Tuning a nanobody against a bacterial DUF4258 protein

This site on a bacterial DUF4258 domain-containing protein sets a mixed chemical problem. Strands bearing aliphatic and aromatic side chains lie beside a loop with neighboring acidic and basic residues, so a binder has to cover greasy surface without stranding polar groups.

The target sequence: MHQRKISADEIKEVLTEGEIIEEYPGDRPFQTRLLLGYTKKGRSLHTVVAVGPEAPMLWVITVYEPDPKEWEEGLKKRRKEQ

The starting nanobody: QVQLVESGGGLVQAGGSLRLSCTASGRTLSNFGVAWFRQAPGKEREFLATVFVSIGLTYYMDSVKGRFTISRDKGKNTVYLQMDSLKPEDTAVYYCTARDVRGGPIYYWGQGTQVTVSS

Here is the predicted structure of the unmutated complex.
């Protein structure tokens, strides 16, 4: 994987200030959510979190820089497949 | 596209053990949540356990907690369900299902593997 390393501080910034852009309540038993956030340095990150059955437990499942080939401008909507 | 194939089912006596495998082809499971369900004849499908493969986070329903263990082998692109202390009421078809946590709302399902526990 070629992606630049993503620090714990960057992940915390997304968790604190990010926007939920997708939700998957059918993922059992943990609902997962996709967050979009921007780091202090302006880096755009997607973070997938699992929300535990007892609030406020939350797990970071994966984090990545969204690929503009797969996401529309603004990085909130997936591009349609041809 | 992902294809999931369950294996490892069979006939076992009560108190015995089986290990089920859910092997994926097409894509690696590294960013997937993978779950095991079962369905006994005349009953609704029952969720049993899940793992998020990337970080190994697991969850078990109380009915199987302590008897069943879900695990992963990233090198073999496989998720396992170790079933110990089997009871006749565990008799069912066992299914694995998976969704790429980075992907959209597409869930993949295997064809199922039969587990029969005799008394």
């Amino acid at each position: 994987m070629h992606q630049r390393k993503i620090s714990a501080d960057e992940i915390k910034e997304v968790l604190t200030e990010g926007e939920i852009i997708e939700e998957y309540p059918g993922d059992r038993p943990f609902q997962t959510r996709l967050l979009l956030g921007y780091t202090k340095k302006g880096r755009s990150l997607h973070t997938v979190v699992a929300v535990g059955p007892e609030a406020p437990m939350l797990w970071v499942i994966t984090v990545y820089e969204p690929d503009p080939k797969e996401w529309e401008e603004g990085l909130k909507k997936r591009r349609k497949e041809q | 596209q992902v294809q999931l194939v369950e294996s490892g089912g069979g006939l076992v006596q009560a108190g015995g053990s089986l290990r089920l495998s859910c092997t994926a082809s097409g894509r690696t499971l590294s960013n997937f949540g993978v779950a095991w369900f079962r369905q006994a004849p005349g009953k609704e499908r029952e969720f049993l356990a899940t793992v998020f493969v990337s970080i190994g986070l697991t969850y078990y329903m109380d009915s199987v907690k302590g008897r069943f263990t879900i695990s992963r082998d990233k090198g073999k692109n496989t998720v396992y369900l170790q079933m110990d202390s089997l009871k006749p009421e565990d008799t069912a078809v066992y299914y694995c299902t998976a969704r790429d946590v980075r992907g959209g709302p597409i869930y993949y399902w295997g064809q199922g593997t039969q587990v029969t526990v005799s008394s």

Numbering runs sequentially along each chain rather than by an antibody scheme. All structures and binding effects here are computed, and none has been tested experimentally. Each candidate is made from the current lead, initially the starting nanobody, and replacements are always in the binder.

1. T58S trims a CDR2 threonine that only grazes the target's F30. Introduced into this binder, it is predicted to be neutral for binding, and is not kept. S58 makes no lasting contact, so the lost methyl group probably had little to do.

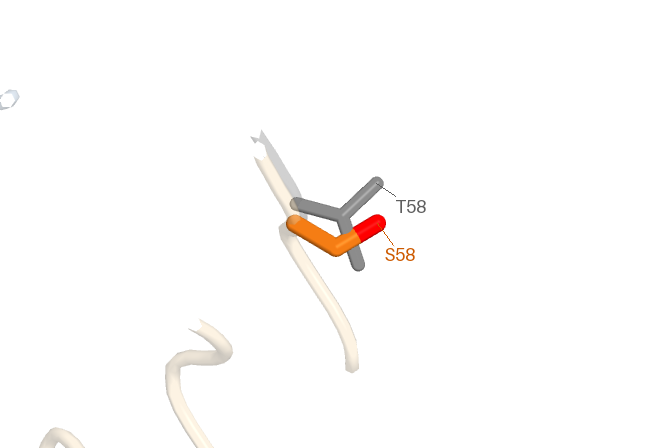
T58S, with no target residue near enough to draw; close-ups show old side chains in gray, new ones in orange and target residues in blue. The close-ups each come from a single predicted structure, whose polar contacts are dashed; the discussion ignores those that don't recur across predictions.

2. F52L, I55F and R102W come together. In CDR2, F52 packs against the target's F30, T32, A50 and I61, and I55 against its I61. In CDR3, R102 hydrogen-bonds to the target's T62 and R78 and rests on its Y64. One would expect this variant to bind far more weakly than the current lead. No reliable pose emerges, and the blame cannot be divided among the replacements.

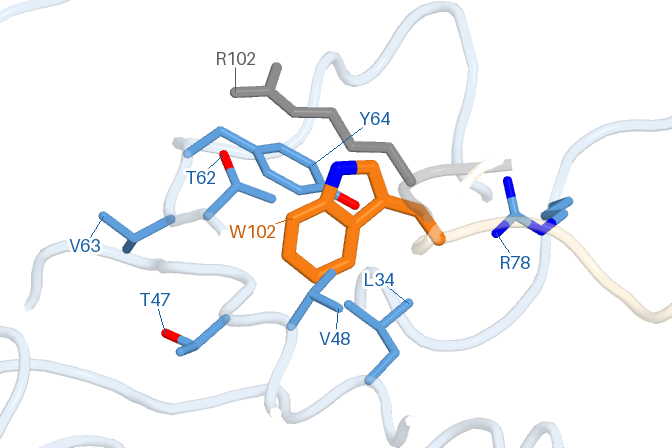
R102W laid onto the earlier pose, near target T62, Y64 and R78.

3. R99Y replaces a CDR3 arginine that lies on the target's Y24, forms a salt bridge with its D27 and hydrogen-bonds to its T32. In the prediction, R99Y greatly weakens binding. The complex cannot be modeled with confidence, plausibly because tyrosine offers the aspartate no countercharge.

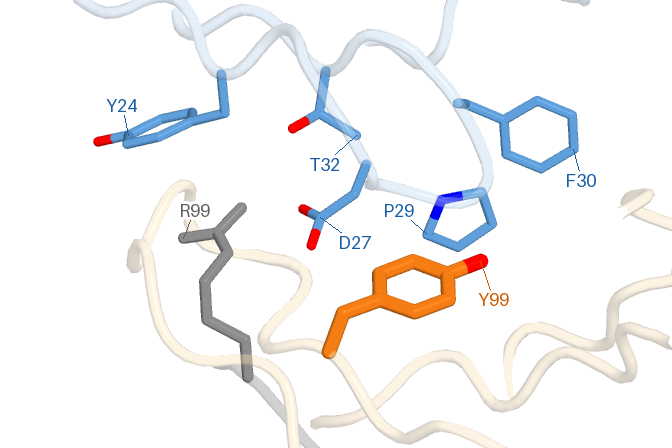
R99Y with target Y24, D27 and T32.

4. T50R lengthens a CDR2 residue that touches the target's R28 and P29. Applied to this binder, it yields a much tighter predicted binder and becomes the current lead. R50 packs on the target's D27 and hydrogen-bonds to the backbone of D27 and R28, while binder V101 gains target I61 and binder Y107 bonds to the backbone of target G26. Arginine's reach and hydrogen-bond donors likely secure a loop that threonine only leaned on.

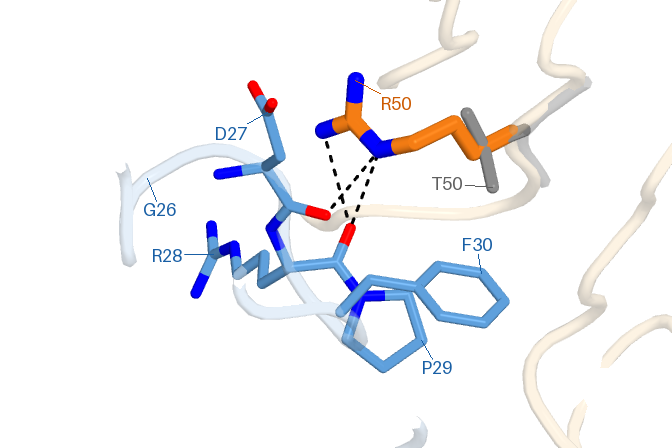
T50R beside the target loop from G26 to F30.

5. R50E reverses the charge of the residue now holding the backbone of target D27 and R28. It is a predicted setback for binding. E50 does form a salt bridge with the target's R28, but binder R99 loses target Y24 and D27 and ends up near the like-charged R28. The new ion pair seems to cost a more useful network.

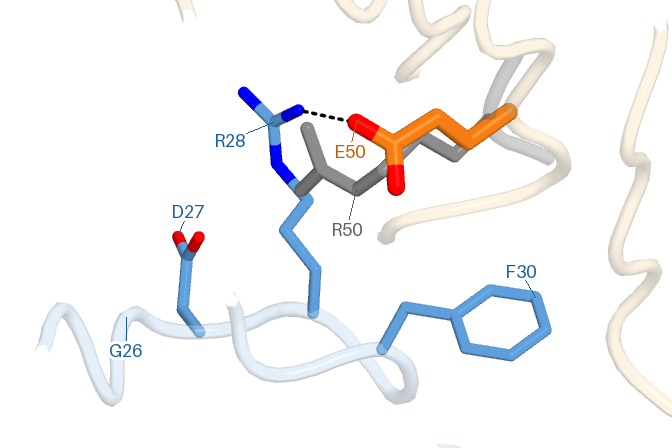
R50E with target G26, D27, R28 and F30.

6. L57K and Y59F in CDR2 are combined with P105E in CDR3. L57 touches the target's F30 and W59, binder Y59 its P29, F30 and P53, and P105 its Y24. One would expect weaker binding than with the current lead. E105 keeps Y24 and F59 trades P53 for the target's W59, but K57 and binder F52 both lose F30. Poorer cover of that ring may be responsible, though no replacement is isolated.

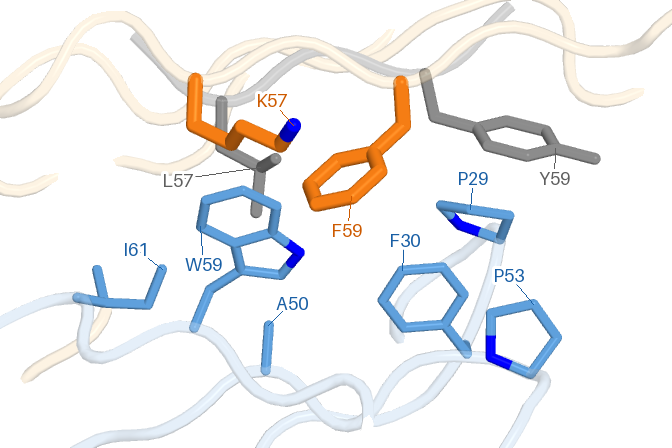
Y59F and L57K near target P29, F30, P53 and W59.

7. R99Y, G103D and G104S all alter CDR3. R99 holds the target's Y24 and D27, the G103 backbone hydrogen-bonds to its Y24 and R78, and G104 brushes those same two. Together they are computed to weaken binding sharply, leaving no dependable pose. R99Y did as much alone, so this says little about the glycines.

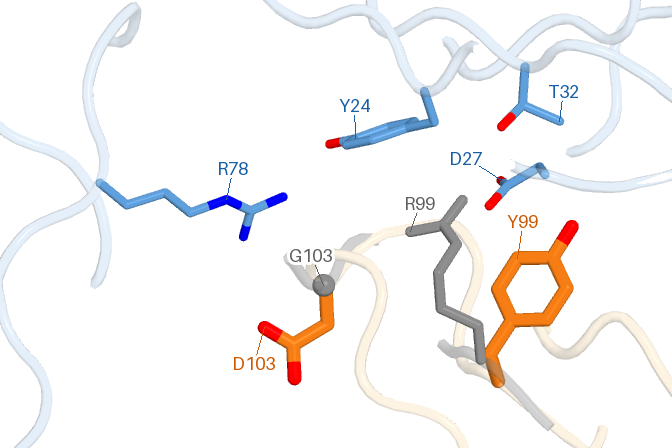
R99Y and G103D with target Y24, D27, T32 and R78.

8. R102Y changes a residue that packs on the target's T62 and Y64 and bonds through its backbone to R78. It yields a tighter predicted binder, which takes over as the current lead. Y102 keeps those contacts and adds a hydrogen bond to T62, although a few contacts elsewhere lapse. A rigid aromatic ring probably suits this strand surface better than a flexible, charged chain.

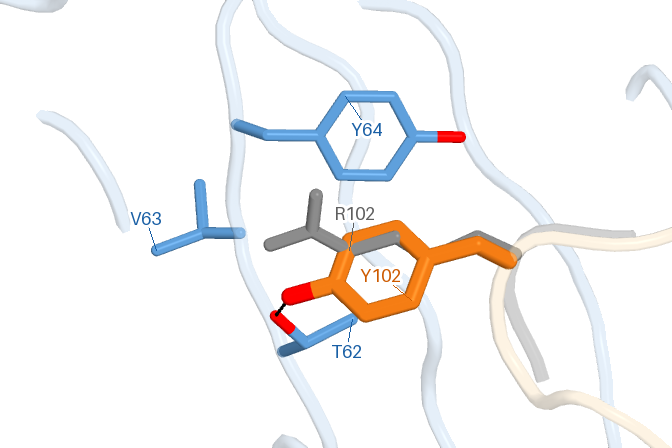
R102Y with target T62, V63 and Y64.

9. G33Y puts a large side chain on a CDR1 glycine with no steady target contact. Introduced into this binder, it is a major predicted setback. No trustworthy pose is found, so contacts offer no explanation, but the ring may lack room among this lead's neighboring side chains.

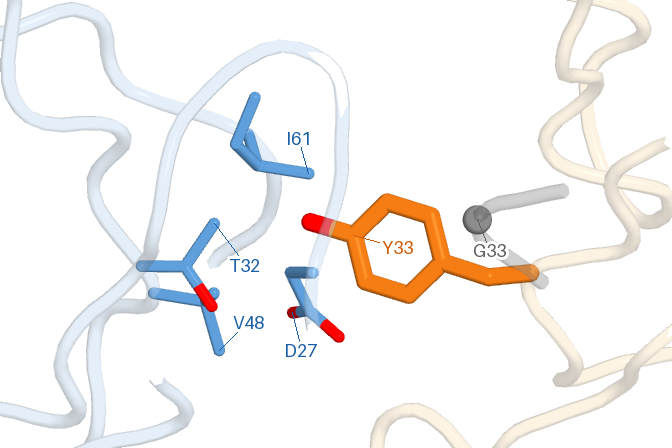
G33Y near target D27, T32, V48 and I61.

10. F52D, I55W and Y102I are tried together. F52 covers the target's F30, A50 and I61, I55 also meets I61, and Y102 engages its T62, Y64 and R78. One would expect much weaker binding than with the current lead. W55 finds the I61 backbone and T62, but D52 hardly reaches I61, I102 gives up T62, and binder R50 loses target G26 and D27. A carboxylate facing a hydrophobic patch is a reasonable suspect, though not a proven one.

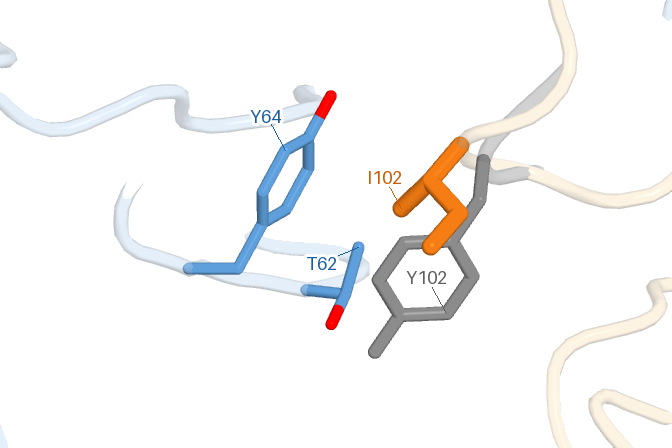
Y102I with target T62 and Y64.

11. R99K keeps the positive charge at the position that contacts the target's Y24 and D27. In the model, it severely weakens binding, and no convincing pose remains. Charge alone is apparently insufficient: arginine's flat guanidinium can lie against a ring while pairing with a carboxylate, which lysine imitates poorly.

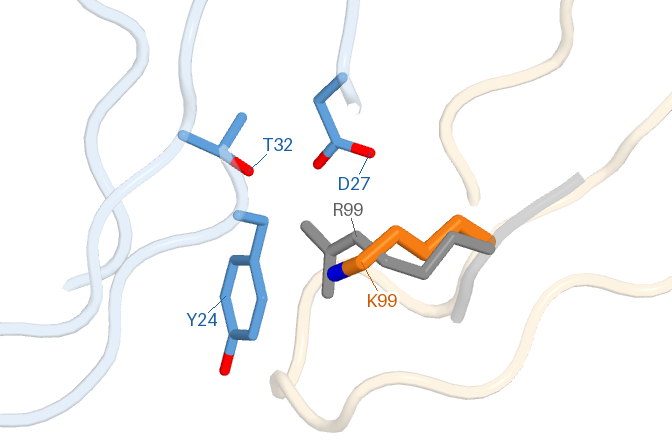
R99K with target Y24, D27 and T32.

12. I55S shrinks a residue that rests on the target's I61. It yields a looser predicted binder. S55 has no steady partner, and binder R50 lets go of target G26 and D27. The hydrophobic contact may help seat CDR2 as a whole.

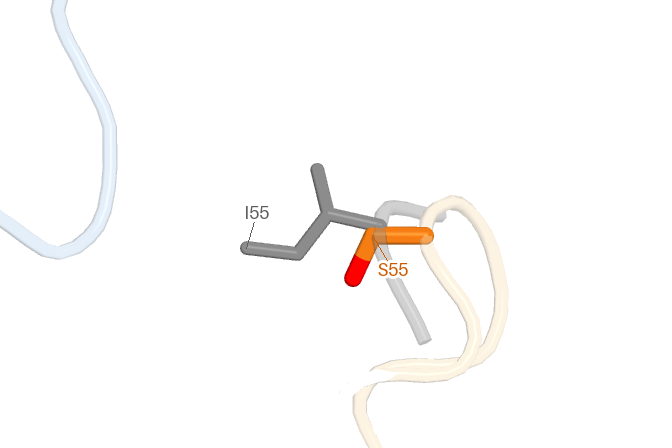
I55S, with the old binder laid onto the new pose and no target residue near enough to draw.

13. L57I swaps in an isomer where leucine packs on the target's F30 and W59. This is a large predicted setback for binding. I57 holds neither ring, and binder R50 again loses target G26 and D27. With hydrophobicity almost unchanged, the likely cause is shape, since isoleucine branches closer to the backbone.

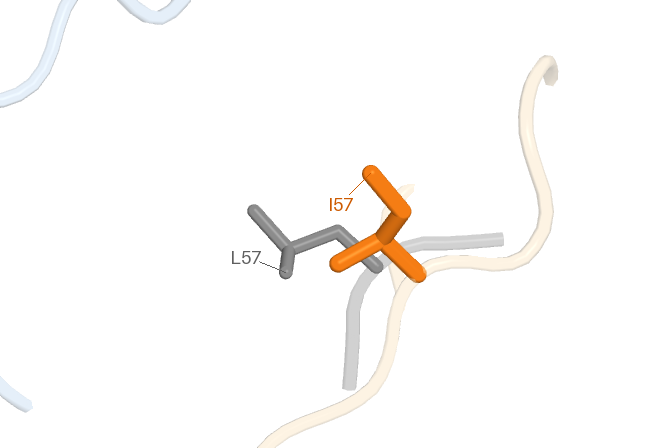
L57I, with the old binder laid onto the new pose and no target residue near enough to draw.

14. G33Y, R50T and T58I come as a set. G33 and T58 have no steady contacts, while R50 bonds to the backbone of target G26, D27 and R28 and packs on D27 and F30. One would expect this variant to bind more tightly, and it becomes the current lead. Y33 now bonds to the G26 and R28 backbone and packs on D27, T50 touches F30, and I58 stays out of contact. Since G33Y fared badly with R50 present, tyrosine and arginine probably compete for one space, though a contribution from T58I cannot be excluded.

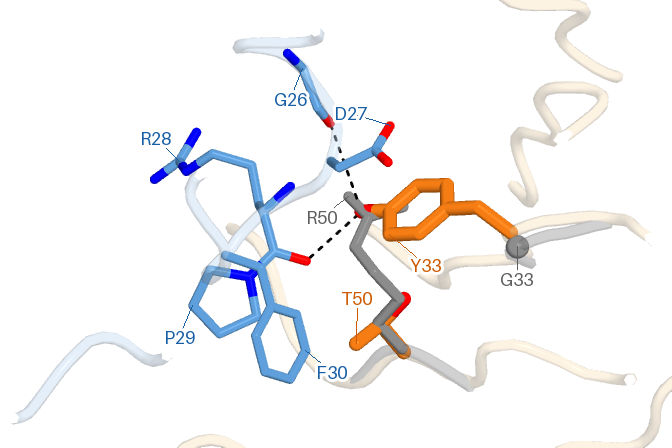
R50T and G33Y beside the target loop from G26 to F30.

15. Y102F removes the hydroxyl from a residue that hydrogen-bonds to the target's T62 and packs on T62 and Y64. By prediction, it leaves binding about as it is, and the lead keeps Y102. F102 retains the packing and the backbone bond to target R78 without the T62 bond, suggesting that the ring matters more than the hydroxyl.

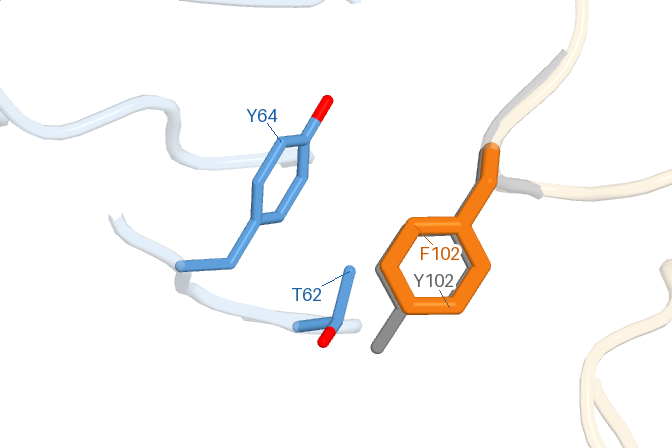
Y102F with target T62 and Y64.

16. T50N, F52Y and R99Y are combined. Binder T50 touches the target's F30, F52 its D27, F30, A50 and I61, and R99 its Y24 and D27. They yield a far looser predicted binder. The nanobody adopts a different pose, with N50 bonding to the backbone of target G52, Y52 on target L15 and Y99 on target P56. Losing R99 could be enough to explain this, so the other replacements cannot be judged.

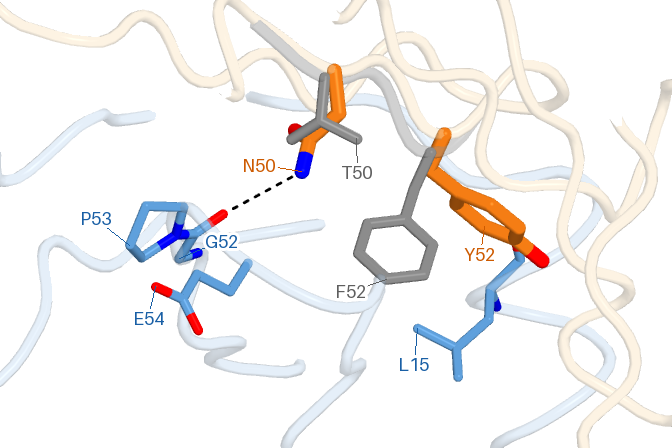
F52Y and T50N, with the old binder laid onto the new pose, near target L15, G52, P53 and E54.

17. G103E adds an acidic side chain where the binder's backbone bonds to the target's R78. It is a neutral change for predicted binding and is not carried forward. E103 keeps that bond but forms no salt bridge, so the backbone seems to do the work here.

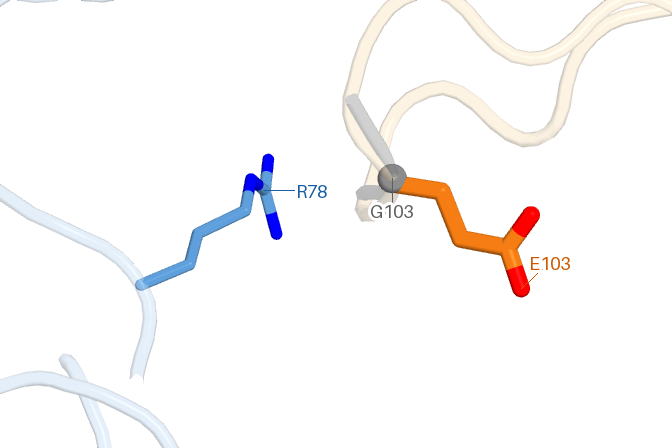
G103E with target R78.

18. R99F puts a nonpolar ring in place of the arginine on the target's Y24 and D27. One would expect far weaker binding than with the current lead. No pose is reliable, consistent with D27 needing a partner that a ring cannot supply.

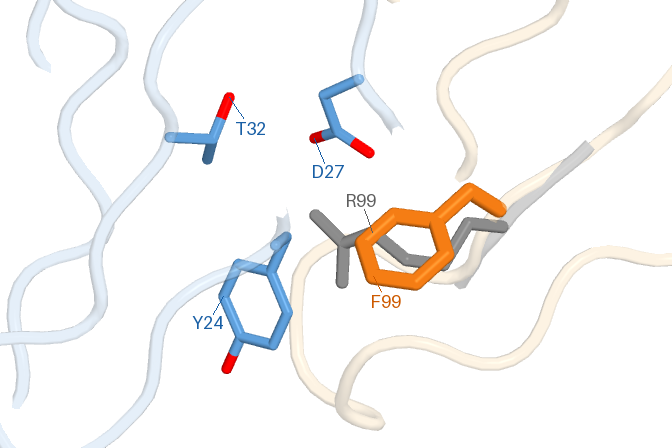
R99F laid onto the earlier pose, with target Y24, D27 and T32.

19. L57K, on its own this time, replaces the leucine against the target's F30 and W59. It is computed to weaken binding greatly, with no credible pose. Lysine presumably fits these rings poorly and brings a charge that is costly to bury.

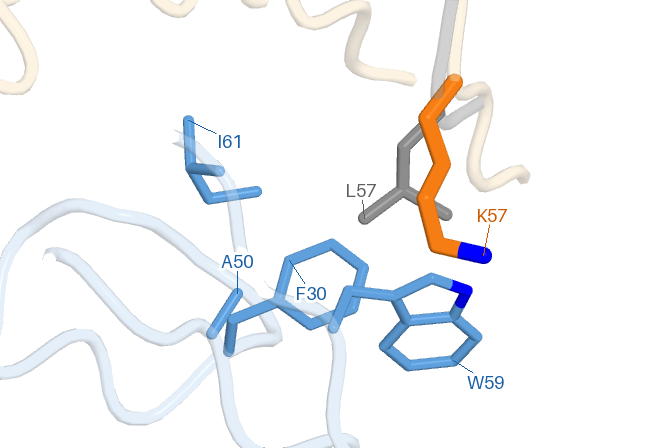
L57K laid onto the earlier pose, near target F30, A50, W59 and I61.

The best design overall is candidate 14, which differs from the start by G33Y, T58I and R102Y. Its interface is confidently modeled, and its predicted binding is far stronger than the starting nanobody's.

Its sequence: QVQLVESGGGLVQAGGSLRLSCTASGRTLSNFYVAWFRQAPGKEREFLATVFVSIGLIYYMDSVKGRFTISRDKGKNTVYLQMDSLKPEDTAVYYCTARDVYGGPIYYWGQGTQVTVSS

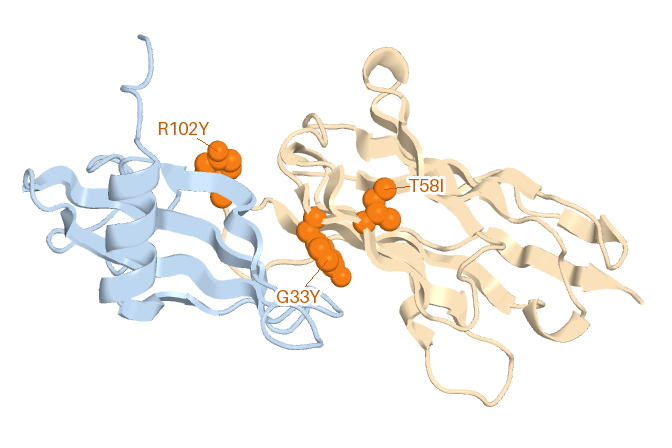
The final complex, with the target pale blue, the binder pale orange and side chains that differ from the start as orange spheres.

So what does this target want? The predictions favor arginine at binder position 99, against the target's Y24 and D27, where lysine, tyrosine and phenylalanine all fare badly. They also favor a hydrogen-bond donor reaching the backbone of the target's G26 to R28 loop, either R50 or Y33 paired with the smaller T50. Avoid combining Y33 with R50, or placing glutamate at 50.

Over the target's F30, W59 and I61, they favor well-fitted hydrophobic side chains: leucine specifically at 57, isoleucine over serine at 55, and probably phenylalanine at 52, which is never varied alone. Charged or small polar residues are best kept off this patch. Against the target's T62 and Y64, tyrosine or phenylalanine serves at binder position 102, while positions 58 and 103 appear tolerant of the replacements tried there alone.